# Editing a nanobody against a DUF4325 domain

The target, a DUF4325 domain-containing protein from Xanthomonadaceae: MHSGEEFREDVARALLQQYEHVVFDLSGAAGYSSGFLDEAFGGLVRYYKIEELRQRIEIVAEDDPGAVETAWARIKDADKEARH

The starting nanobody: EVQLVESGGGLVQAGGSLRLSCAASGRTSSIDAIGWFRQAPGKERTFVARIDLSSGSTYYADSVKGRFTISRDNAKNTVYLQMNSLKPEDTAIYYCAAYERVGGVYVLLYWGQGTQVTVSS

This is the structural model for those sequences.
């Protein structure tokens, strides 16, 4: 897995097409760049409304709760920028 | 194949308490987390709480934090939801759900049939 875009398209989208609720566990990683989080989670608003994402995904990081906040901030920012 | 059976629902006055139980059976060794969802009339099912069965870590929706507690009895494959300080807004069908882990991702695979909780004012 080389990028947040690959994670979004190959993992996150595939799981959301198959399962009603998915939990992404970011725990134990050395860290996630804001670019990765923007591509992986922010990019989901291309396919899902933010309200739907709040109901269908959970993001957890026991050792880095700031990453969870950042991922959701990227989703909110992407939703605002994608407004049409 | 996993079966989940909820129990403990009922009618309670606002401010009261209920304890829901979720008994898991079948191929339970494959289950990595158990959680609760609820569905109010005319609304979509929403997350309430989850417990990771290996770590014991718990997670809660903001609307129930401080009022609800999820816990487990590993010996009996049973998970509990203690609901305190109940409000009319907590009225819903409560569903138990079970997850399997695939890499760094939990996917929800199994649903119970639901138990009704009604909170009157």
């Amino acid at each position: 897995m080389h990028s947040g875009e690959e994670f979004r398209e190959d993992v996150a989208r595939a799981l959301l097409q198959q399962y009603e609720h998915v939990v992404f566990d970011l725990s134990g990683a050395a860290g996630y760049s804001s670019g990765f989080l923007d591509e992986a989670f922010g990019g989901l608003v291309r396919y899902y409304k933010i309200e739907e994402l709040r109901q269908r995904i959970e993001i957890v990081a026991e050792d880095d709760p700031g990453a969870v906040e950042t991922a959701w901030a990227r989703i909110k920012d992407a939703d605002k920028e994608a407004r049409h | 194949e996993v079966q989940l059976v909820e129990s403990g629902g009922g009618l309670v006055q606002a401010g009261g308490s209920l304890r829901l139980s979720c008994a898991a059976s079948g191929r339970t060794s494959s289950i990595d987390a158990i959680g609760w969802f609820r569905q109010a009339p005319g609304k979509e099912r929403t997350f309430v709480a989850r417990i990771d069965l290996s770590s014991g870590s718990t997670y809660y929706a903001d609307s129930v934090k401080g009022r609800f507690t999820i816990s487990r009895d590993n010996a009996k494959n049973t998970v509990y939801l203690q609901m305190n300080s109940l409000k009319p807004e907590d009225t819903a069908i409560y569903y138990c759900a079970a997850y399997e882990r695939v890499g760094g991702v939990y996917v929800l695979l199994y649903w119970g049939q639901g138990t009704q909780v009604t909170v009157s004012s």

The site centres on the target strand V22–D25, the loop Y19–H21 before it and the neighbouring strand carrying E58 and V60. Helical residues, including L15 and Q55, and the loop residue E62 lie around it. The nanobody's CDR3 runs alongside H21–D25, pairing backbone to backbone, while CDR2 faces E58, V60 and E62.

All structures and binding effects here are computed predictions, not experimental results. Numbering is sequential along each chain and follows no antibody scheme. Edits are always to the binder, and each step is compared with the working design, the best so far.

## Step 1: L108F

L108, in CDR3, rests against the target's H21 and shares a backbone hydrogen bond with it. With phenylalanine here, the modelled interface deteriorates. No reliable binding arrangement emerges, perhaps because the ring lacks room among its present neighbours. Leucine stays.

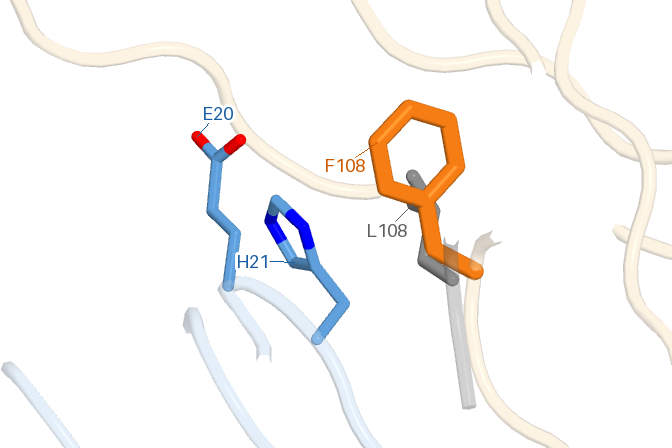
L108F near target E20 and H21, with the old side chain in gray, the new one in orange and target residues in blue. The close-ups each come from a single predicted structure, whose polar contacts are dashed; the text goes by what most predictions agree on, which may be fewer bonds.

## Step 2: Y59T

Y59, in CDR2, lies against target V60 and hydrogen-bonds to E62. The predicted effect of threonine is negative, and the binder's placement becomes uncertain. Threonine keeps a hydroxyl but is probably too short to serve both partners, so tyrosine remains.

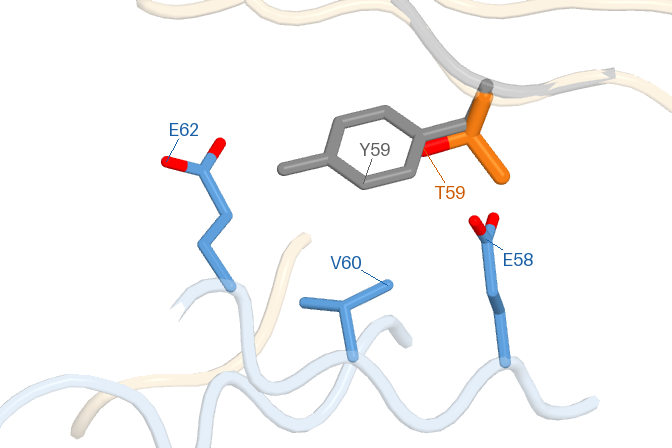
Y59T near target E58, V60 and E62, with the variant laid onto the earlier design's pose.

## Step 3: S55N/Y106E

S55, in CDR2, only grazes target E62. Y106, in CDR3, meets target V23 through both packing and a backbone hydrogen bond.

The modelled interface is essentially unchanged, and neither edit is kept. N55 hydrogen-bonds to E62 and E106 preserves the V23 contacts, but binder G104 loses its backbone bond to target D25. Gain and loss may cancel.

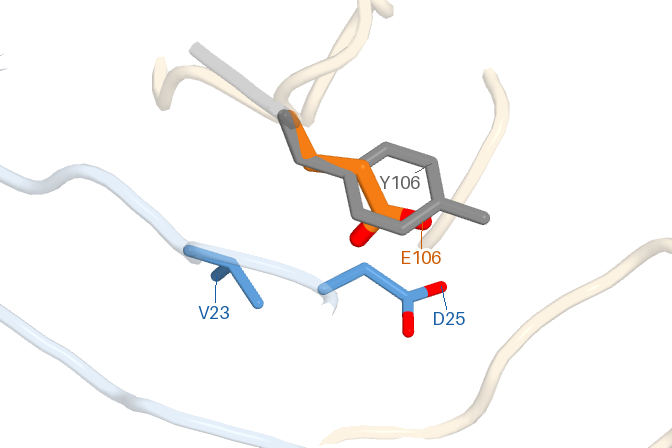
Y106E beside target V23 and D25.

## Step 4: S57R/G104N/V107P

S57, in CDR2, hydrogen-bonds to target E62. In CDR3, G104 pairs with the backbone of target D25, and V107 touches target Y19.

The modelled interface improves, making this the working design. R57 lies against E62 and forms a salt bridge, N104 keeps the backbone bond, and P107 reaches target L15 as well as Y19. Binder Y106 also settles against D25. Charge pairing and broader nonpolar contact are both plausible causes, but the edits' shares cannot be separated.

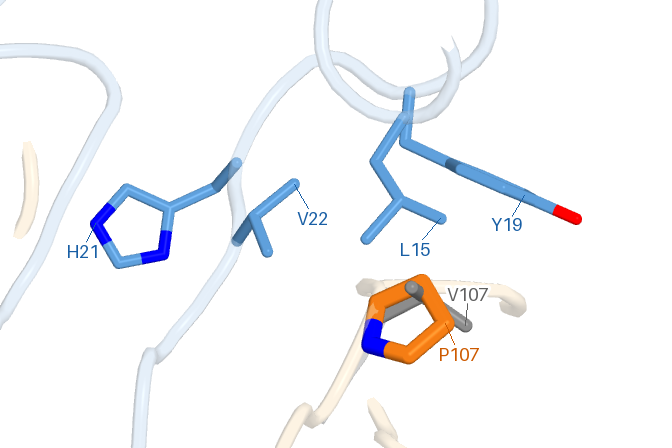
V107P among target L15, Y19, H21 and V22.

## Step 5: L108F

In the updated design, L108 still packs and pairs with target H21. The predicted effect of phenylalanine is strongly negative, with no dependable pose. The changes just adopted apparently do not help accommodate the ring, and leucine stays.

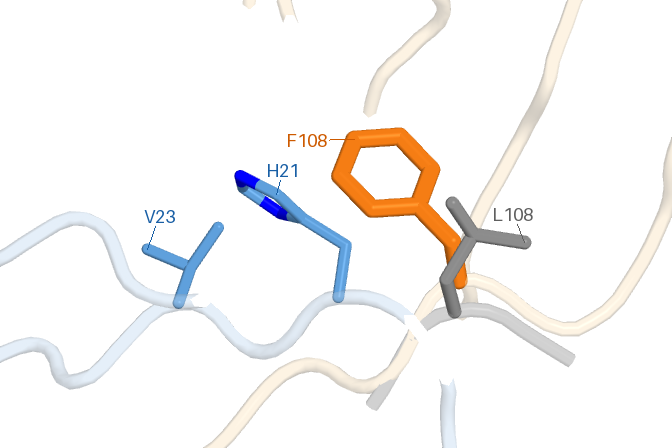
L108F beside target H21 and V23.

## Step 6: S54G/V105A/L109R

S54, in CDR2, has no lasting contact with the target. In CDR3, V105 sits against target L15 and F24, and L109 against Y19.

Together the edits have a positive predicted effect and enter the working design. G54 remains out of contact, A105 touches only F24, and R109 adds a hydrogen bond to Y19 while lying against it. Binder Y99 gains packing on target H21. Arginine's long stem and polar tip may suit the tyrosine, though no edit is tested alone.

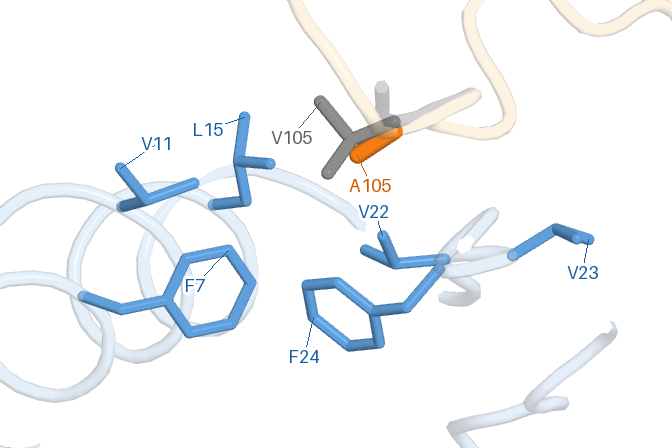
V105A with target F7, V11, L15, V22, V23 and F24.

## Step 7: L108F

L108 shares target H21 with another CDR3 residue, Y99, which also touches target V23. When phenylalanine replaces the leucine, the modelled interface deteriorates sharply, and the edit is dropped.

This time a pose is available to inspect. F108 keeps leucine's contacts, but Y99 loses its hydrogen bond to H21 and its packing on H21 and V23. The two aromatic side chains may be competing for one space.

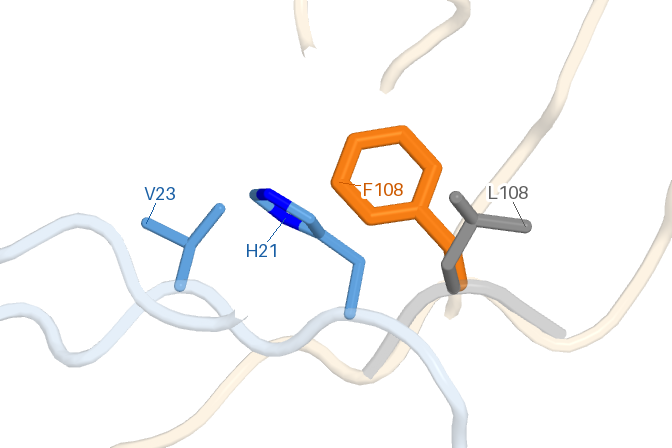
L108F next to target H21 and V23.

## Step 8: R57F/Y99N/N104T

R57 forms the salt bridge with target E62, Y99 contacts H21 and V23, and N104 pairs with the D25 backbone.

The predicted effect is strongly negative, and all three edits are discarded. The binder has no trustworthy placement. Phenylalanine cannot form a salt bridge, asparagine offers less packing surface and branched threonine could strain the loop, but which matters is unresolved.

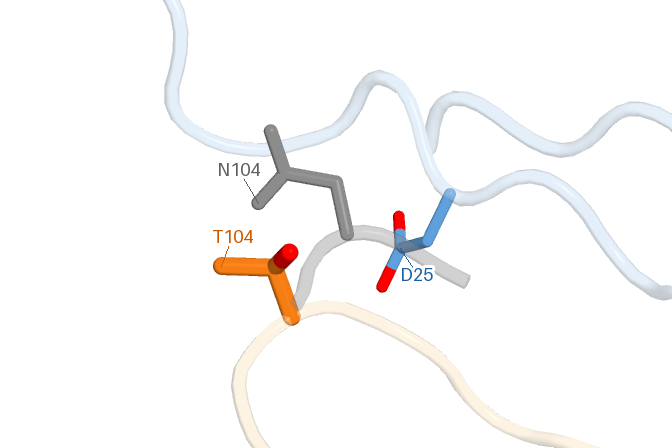
N104T near target D25, with the variant laid onto the earlier design's pose.

## Step 9: Y99L

Y99 hydrogen-bonds to target H21 and leans on both H21 and V23. With leucine, the predicted effect is about neutral, so tyrosine stays.

L99 touches only V23. Binder R109 loses its packing on target Y19, while framework T46 gains contact with target Q55. Tyrosine's hydrogen bond therefore appears dispensable.

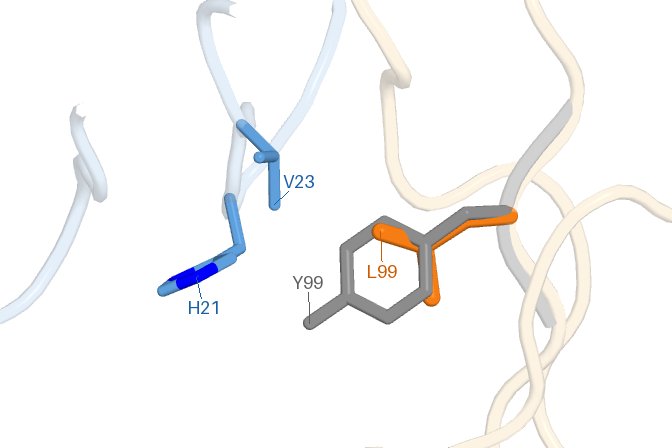
Y99L beside target H21 and V23.

## Step 10: N104R/P107Q

N104 bonds to the backbone of target D25, and P107 nestles against L15 and Y19. The modelled interface deteriorates markedly, and the pair is rejected.

R104 keeps the pairing and adds hydrogen bonds to the backbone of target D25 and S27. Q107 still touches L15 and Y19, but binder A105 loses target F24. A polar amide may fit poorly against the largely nonpolar patch, although either edit could be responsible.

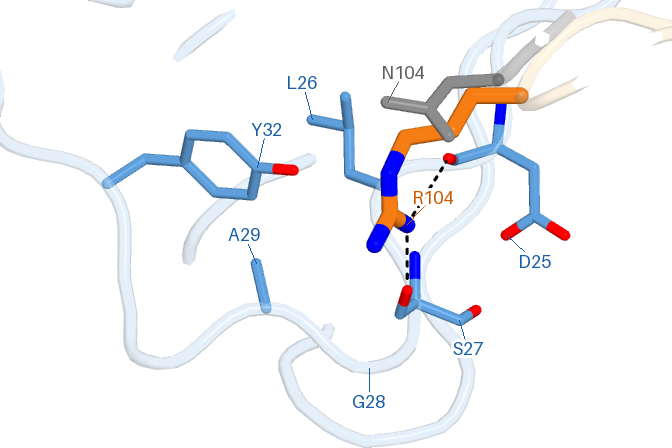
N104R with target D25, L26, S27, G28, A29 and Y32.

## Step 11: A105Q/Y106N/R109Y

A105 touches target F24, Y106 contacts V23 and D25, and R109 packs and hydrogen-bonds with Y19.

The predicted effect is severely negative, leaving the working design as it was. No credible pose results. Glutamine might crowd the space by F24, and asparagine would cover less of V23, but these remain guesses with three changes made together.

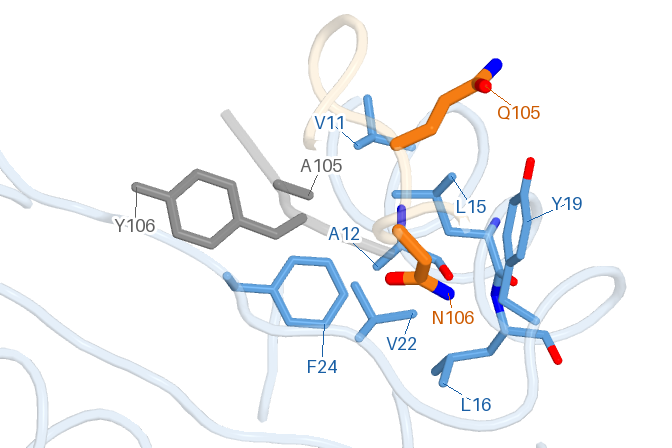
Y106N and A105Q near target V11, A12, L15, L16, Y19, V22 and F24, with the variant laid onto the earlier design's pose.

## Step 12: Y99Q/P107A/R109I

These CDR3 edits replace Y99 at target H21 and V23, P107 at L15 and Y19, and R109 at Y19.

The modelled interface deteriorates greatly, the binding geometry is left in doubt, and none is retained. Alanine supplies less surface than proline and isoleucine lacks arginine's polar tip, so weakening around Y19 is one possible explanation.

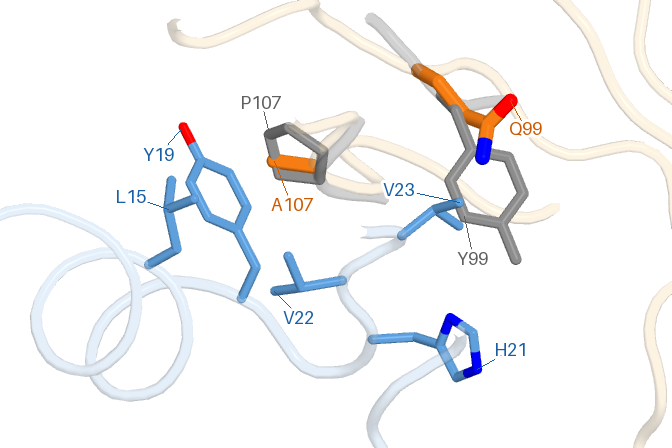
P107A and Y99Q with target L15, Y19, H21, V22 and V23.

## Step 13: S55N/P107L

S55 lies at the fringe of target E62, while P107 covers L15 and Y19. The modelled interface holds about level, and the pair is not adopted.

N55 finds no stable partner, and L107 extends the packing to target V22. Binder Y59 gains a hydrogen bond to E62, but Y99 loses packing on H21 and A105 on F24. The patch seems to accept a larger nonpolar residue, at some cost to its neighbours.

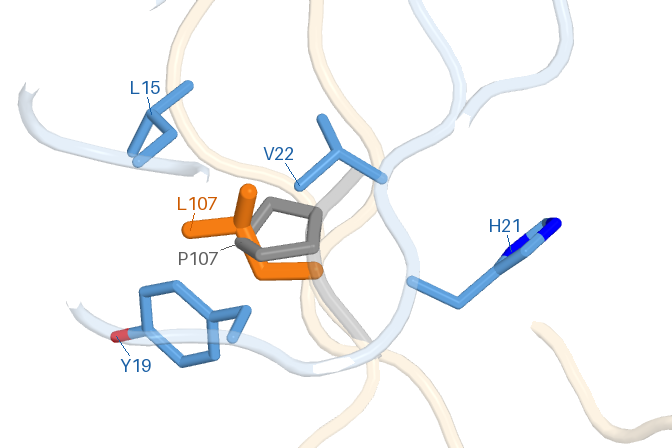
P107L among target L15, Y19, H21 and V22.

## Step 14: A33L

A33, in CDR1, makes no consistent contact with the target. The predicted effect of leucine is positive, and it joins the working design.

L33 reaches target V23, while binder R101 loses a salt bridge to target D25. As this edit stands alone, the gain belongs to it, probably because covering the nonpolar valine outweighs the lost charge pair.

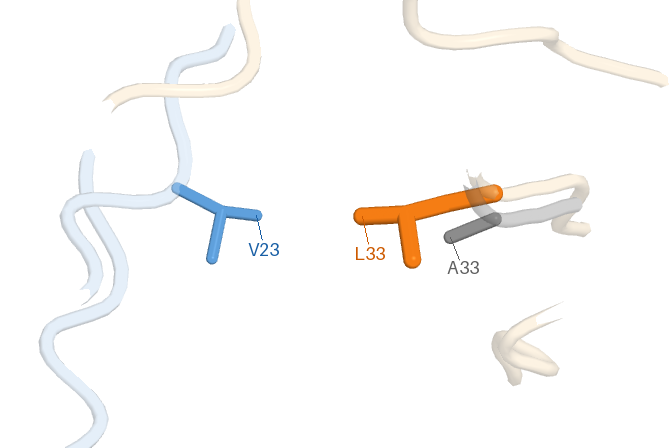
A33L beside target V23.

## Step 15: Y99A/L108F

Y99 hydrogen-bonds to target H21 and touches V23, while L108 packs and pairs with H21. The modelled interface improves, and both edits are carried forward.

A99 no longer contacts the target, and F108 maintains both interactions with H21. Framework T46 and F47 gain packing on target Q55 and E58, respectively. Phenylalanine was unfavourable whenever Y99 was present, so alanine plausibly clears room for it. Y99A is not tested alone, however, and L33 is also new since those attempts.

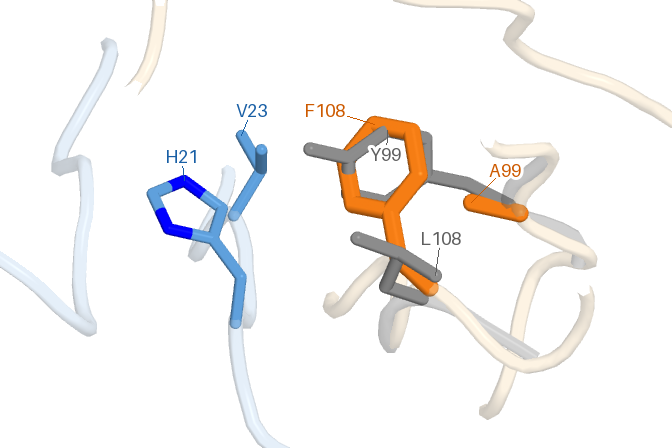
L108F and Y99A beside target H21 and V23.

## Step 16: R50K/V102I/F108L

R50, in CDR2, lies against target V23 and E58 and forms a salt bridge with E58. V102, in CDR3, just brushes target L15, and F108 sits on H21.

The predicted effect is strongly negative, so the edits are set aside. K50 touches V23 and V60, and its salt bridge goes to D25 instead. I102 stays marginal and L108 keeps the H21 contacts. Despite some new packing elsewhere, binder R45 loses its salt bridge to target E20, T46 leaves Q55, and Y59 loses its hydrogen bond to E62. This suggests a shifted binder, possibly because lysine cannot reproduce arginine's hold on E58.

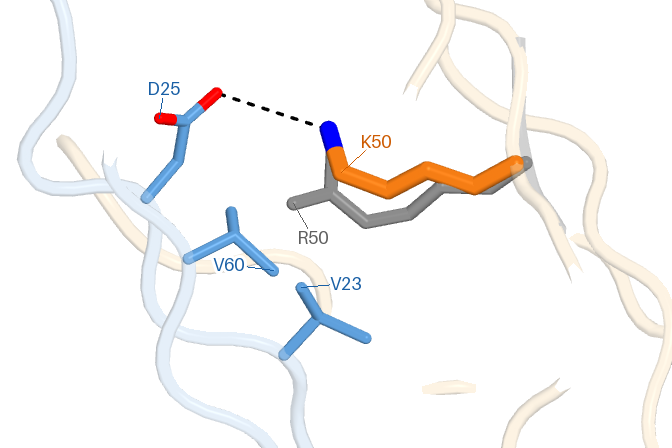
R50K near target V23, D25 and V60, with the old binder laid onto the new pose.

## Step 17: L33S/A105S/Y106W

L33 touches target V23, A105 touches F24, and Y106 spans V23 and D25. The modelled interface deteriorates, and the working design stands.

S33 falls out of contact, S105 still meets F24, and W106 retains V23 but not D25. Giving up the leucine contact gained in step 14 is a likely contributor, though the other edits may share the cost.

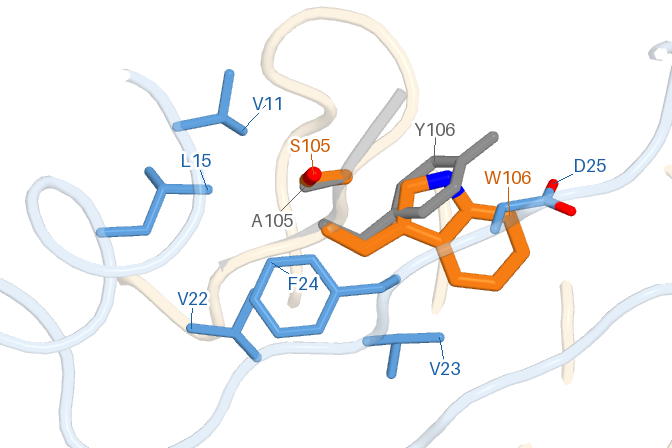
Y106W and A105S with target V11, L15, V22, V23, F24 and D25.

## Step 18: G54S/R57I/F108L

G54 has no regular target partner, R57 pairs its charge with target E62, and F108 lies on H21. The predicted effect is negative, and nothing is carried forward.

S54 stays out of contact, I57 touches E62 without a salt bridge, and L108 keeps the H21 contacts. Framework E44 gains packing on target Q55. The missing charge pair could explain the decline, as could leucine underfilling the space beside A99.

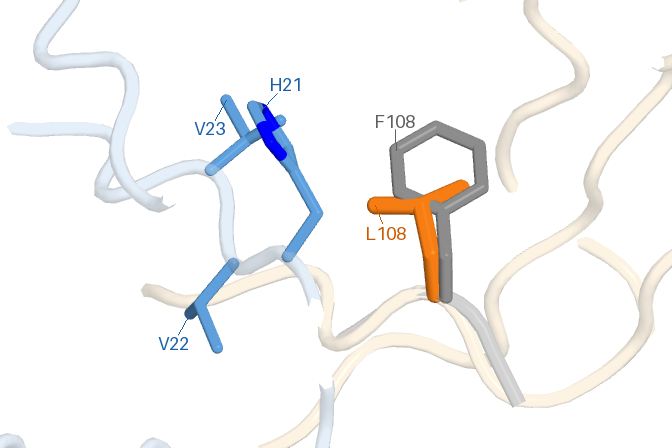
F108L beside target H21, V22 and V23.

## Step 19: P107T

P107 rests against target L15 and Y19. With threonine, the modelled interface deteriorates, so proline stays.

T107 touches the same residues, and binder R101 regains its salt bridge to target D25, so the contacts alone do not explain the result. A hydroxyl may suit this patch poorly, or the loop may miss proline's rigidity.

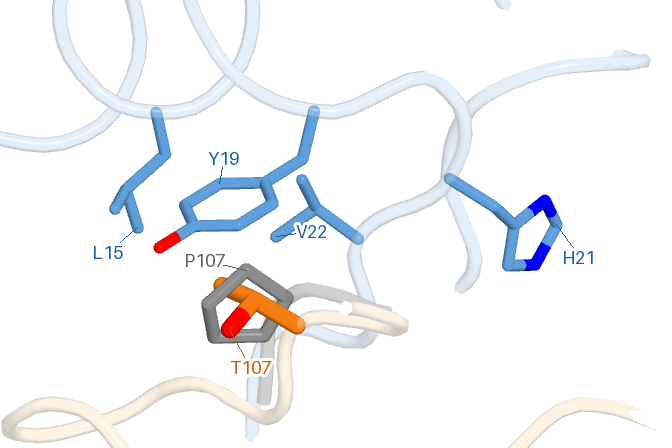
P107T among target L15, Y19, H21 and V22.

## What this target wants from a binder

The best design overall comes from step 15 and carries A33L/S54G/S57R/Y99A/G104N/V105A/V107P/L108F/L109R. Its modelled interface is confidently placed and far better than the starting one.

The final sequence: EVQLVESGGGLVQAGGSLRLSCAASGRTSSIDLIGWFRQAPGKERTFVARIDLGSGRTYYADSVKGRFTISRDNAKNTVYLQMNSLKPEDTAIYYCAAAERVGNAYPFRYWGQGTQVTVSS

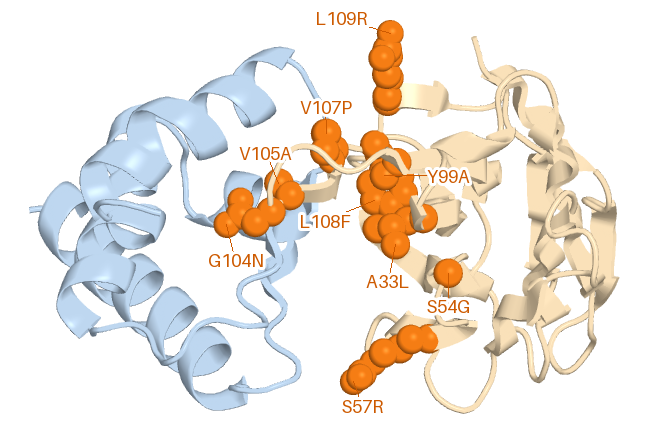
The whole final complex, with the target in pale blue, the binder in pale orange and side chains that differ from the start as orange spheres.

The predictions favor a CDR3 whose backbone at 104, 106 and 108 pairs with target D25, V23 and H21. Around it they favor largely nonpolar packing: leucine at 33 and tyrosine at 106 on V23, alanine at 105 on F24, and proline at 107 on L15 and Y19, where leucine also seems tolerated. Phenylalanine at 108 suits H21 when paired with a small residue at 99, and arginine at 109 lies along Y19.

At the target's acidic residues, the predictions favor arginines: R45 for E20, R50 for E58 and R57 for E62, with Y59 spanning V60 and E62. Framework F37, T46, F47 and W111 complete the contact surface. Several of these preferences rest on grouped edits or on residues never varied.

The predictions argue against F108 alongside Y99, threonine at 59 and polar residues at 107. Less certainly, they disfavor serine at 33 and replacing arginine at 50 or 57. An added hydrogen bond or salt bridge is not enough to improve predicted binding, and the fit among neighbouring side chains appears to matter more.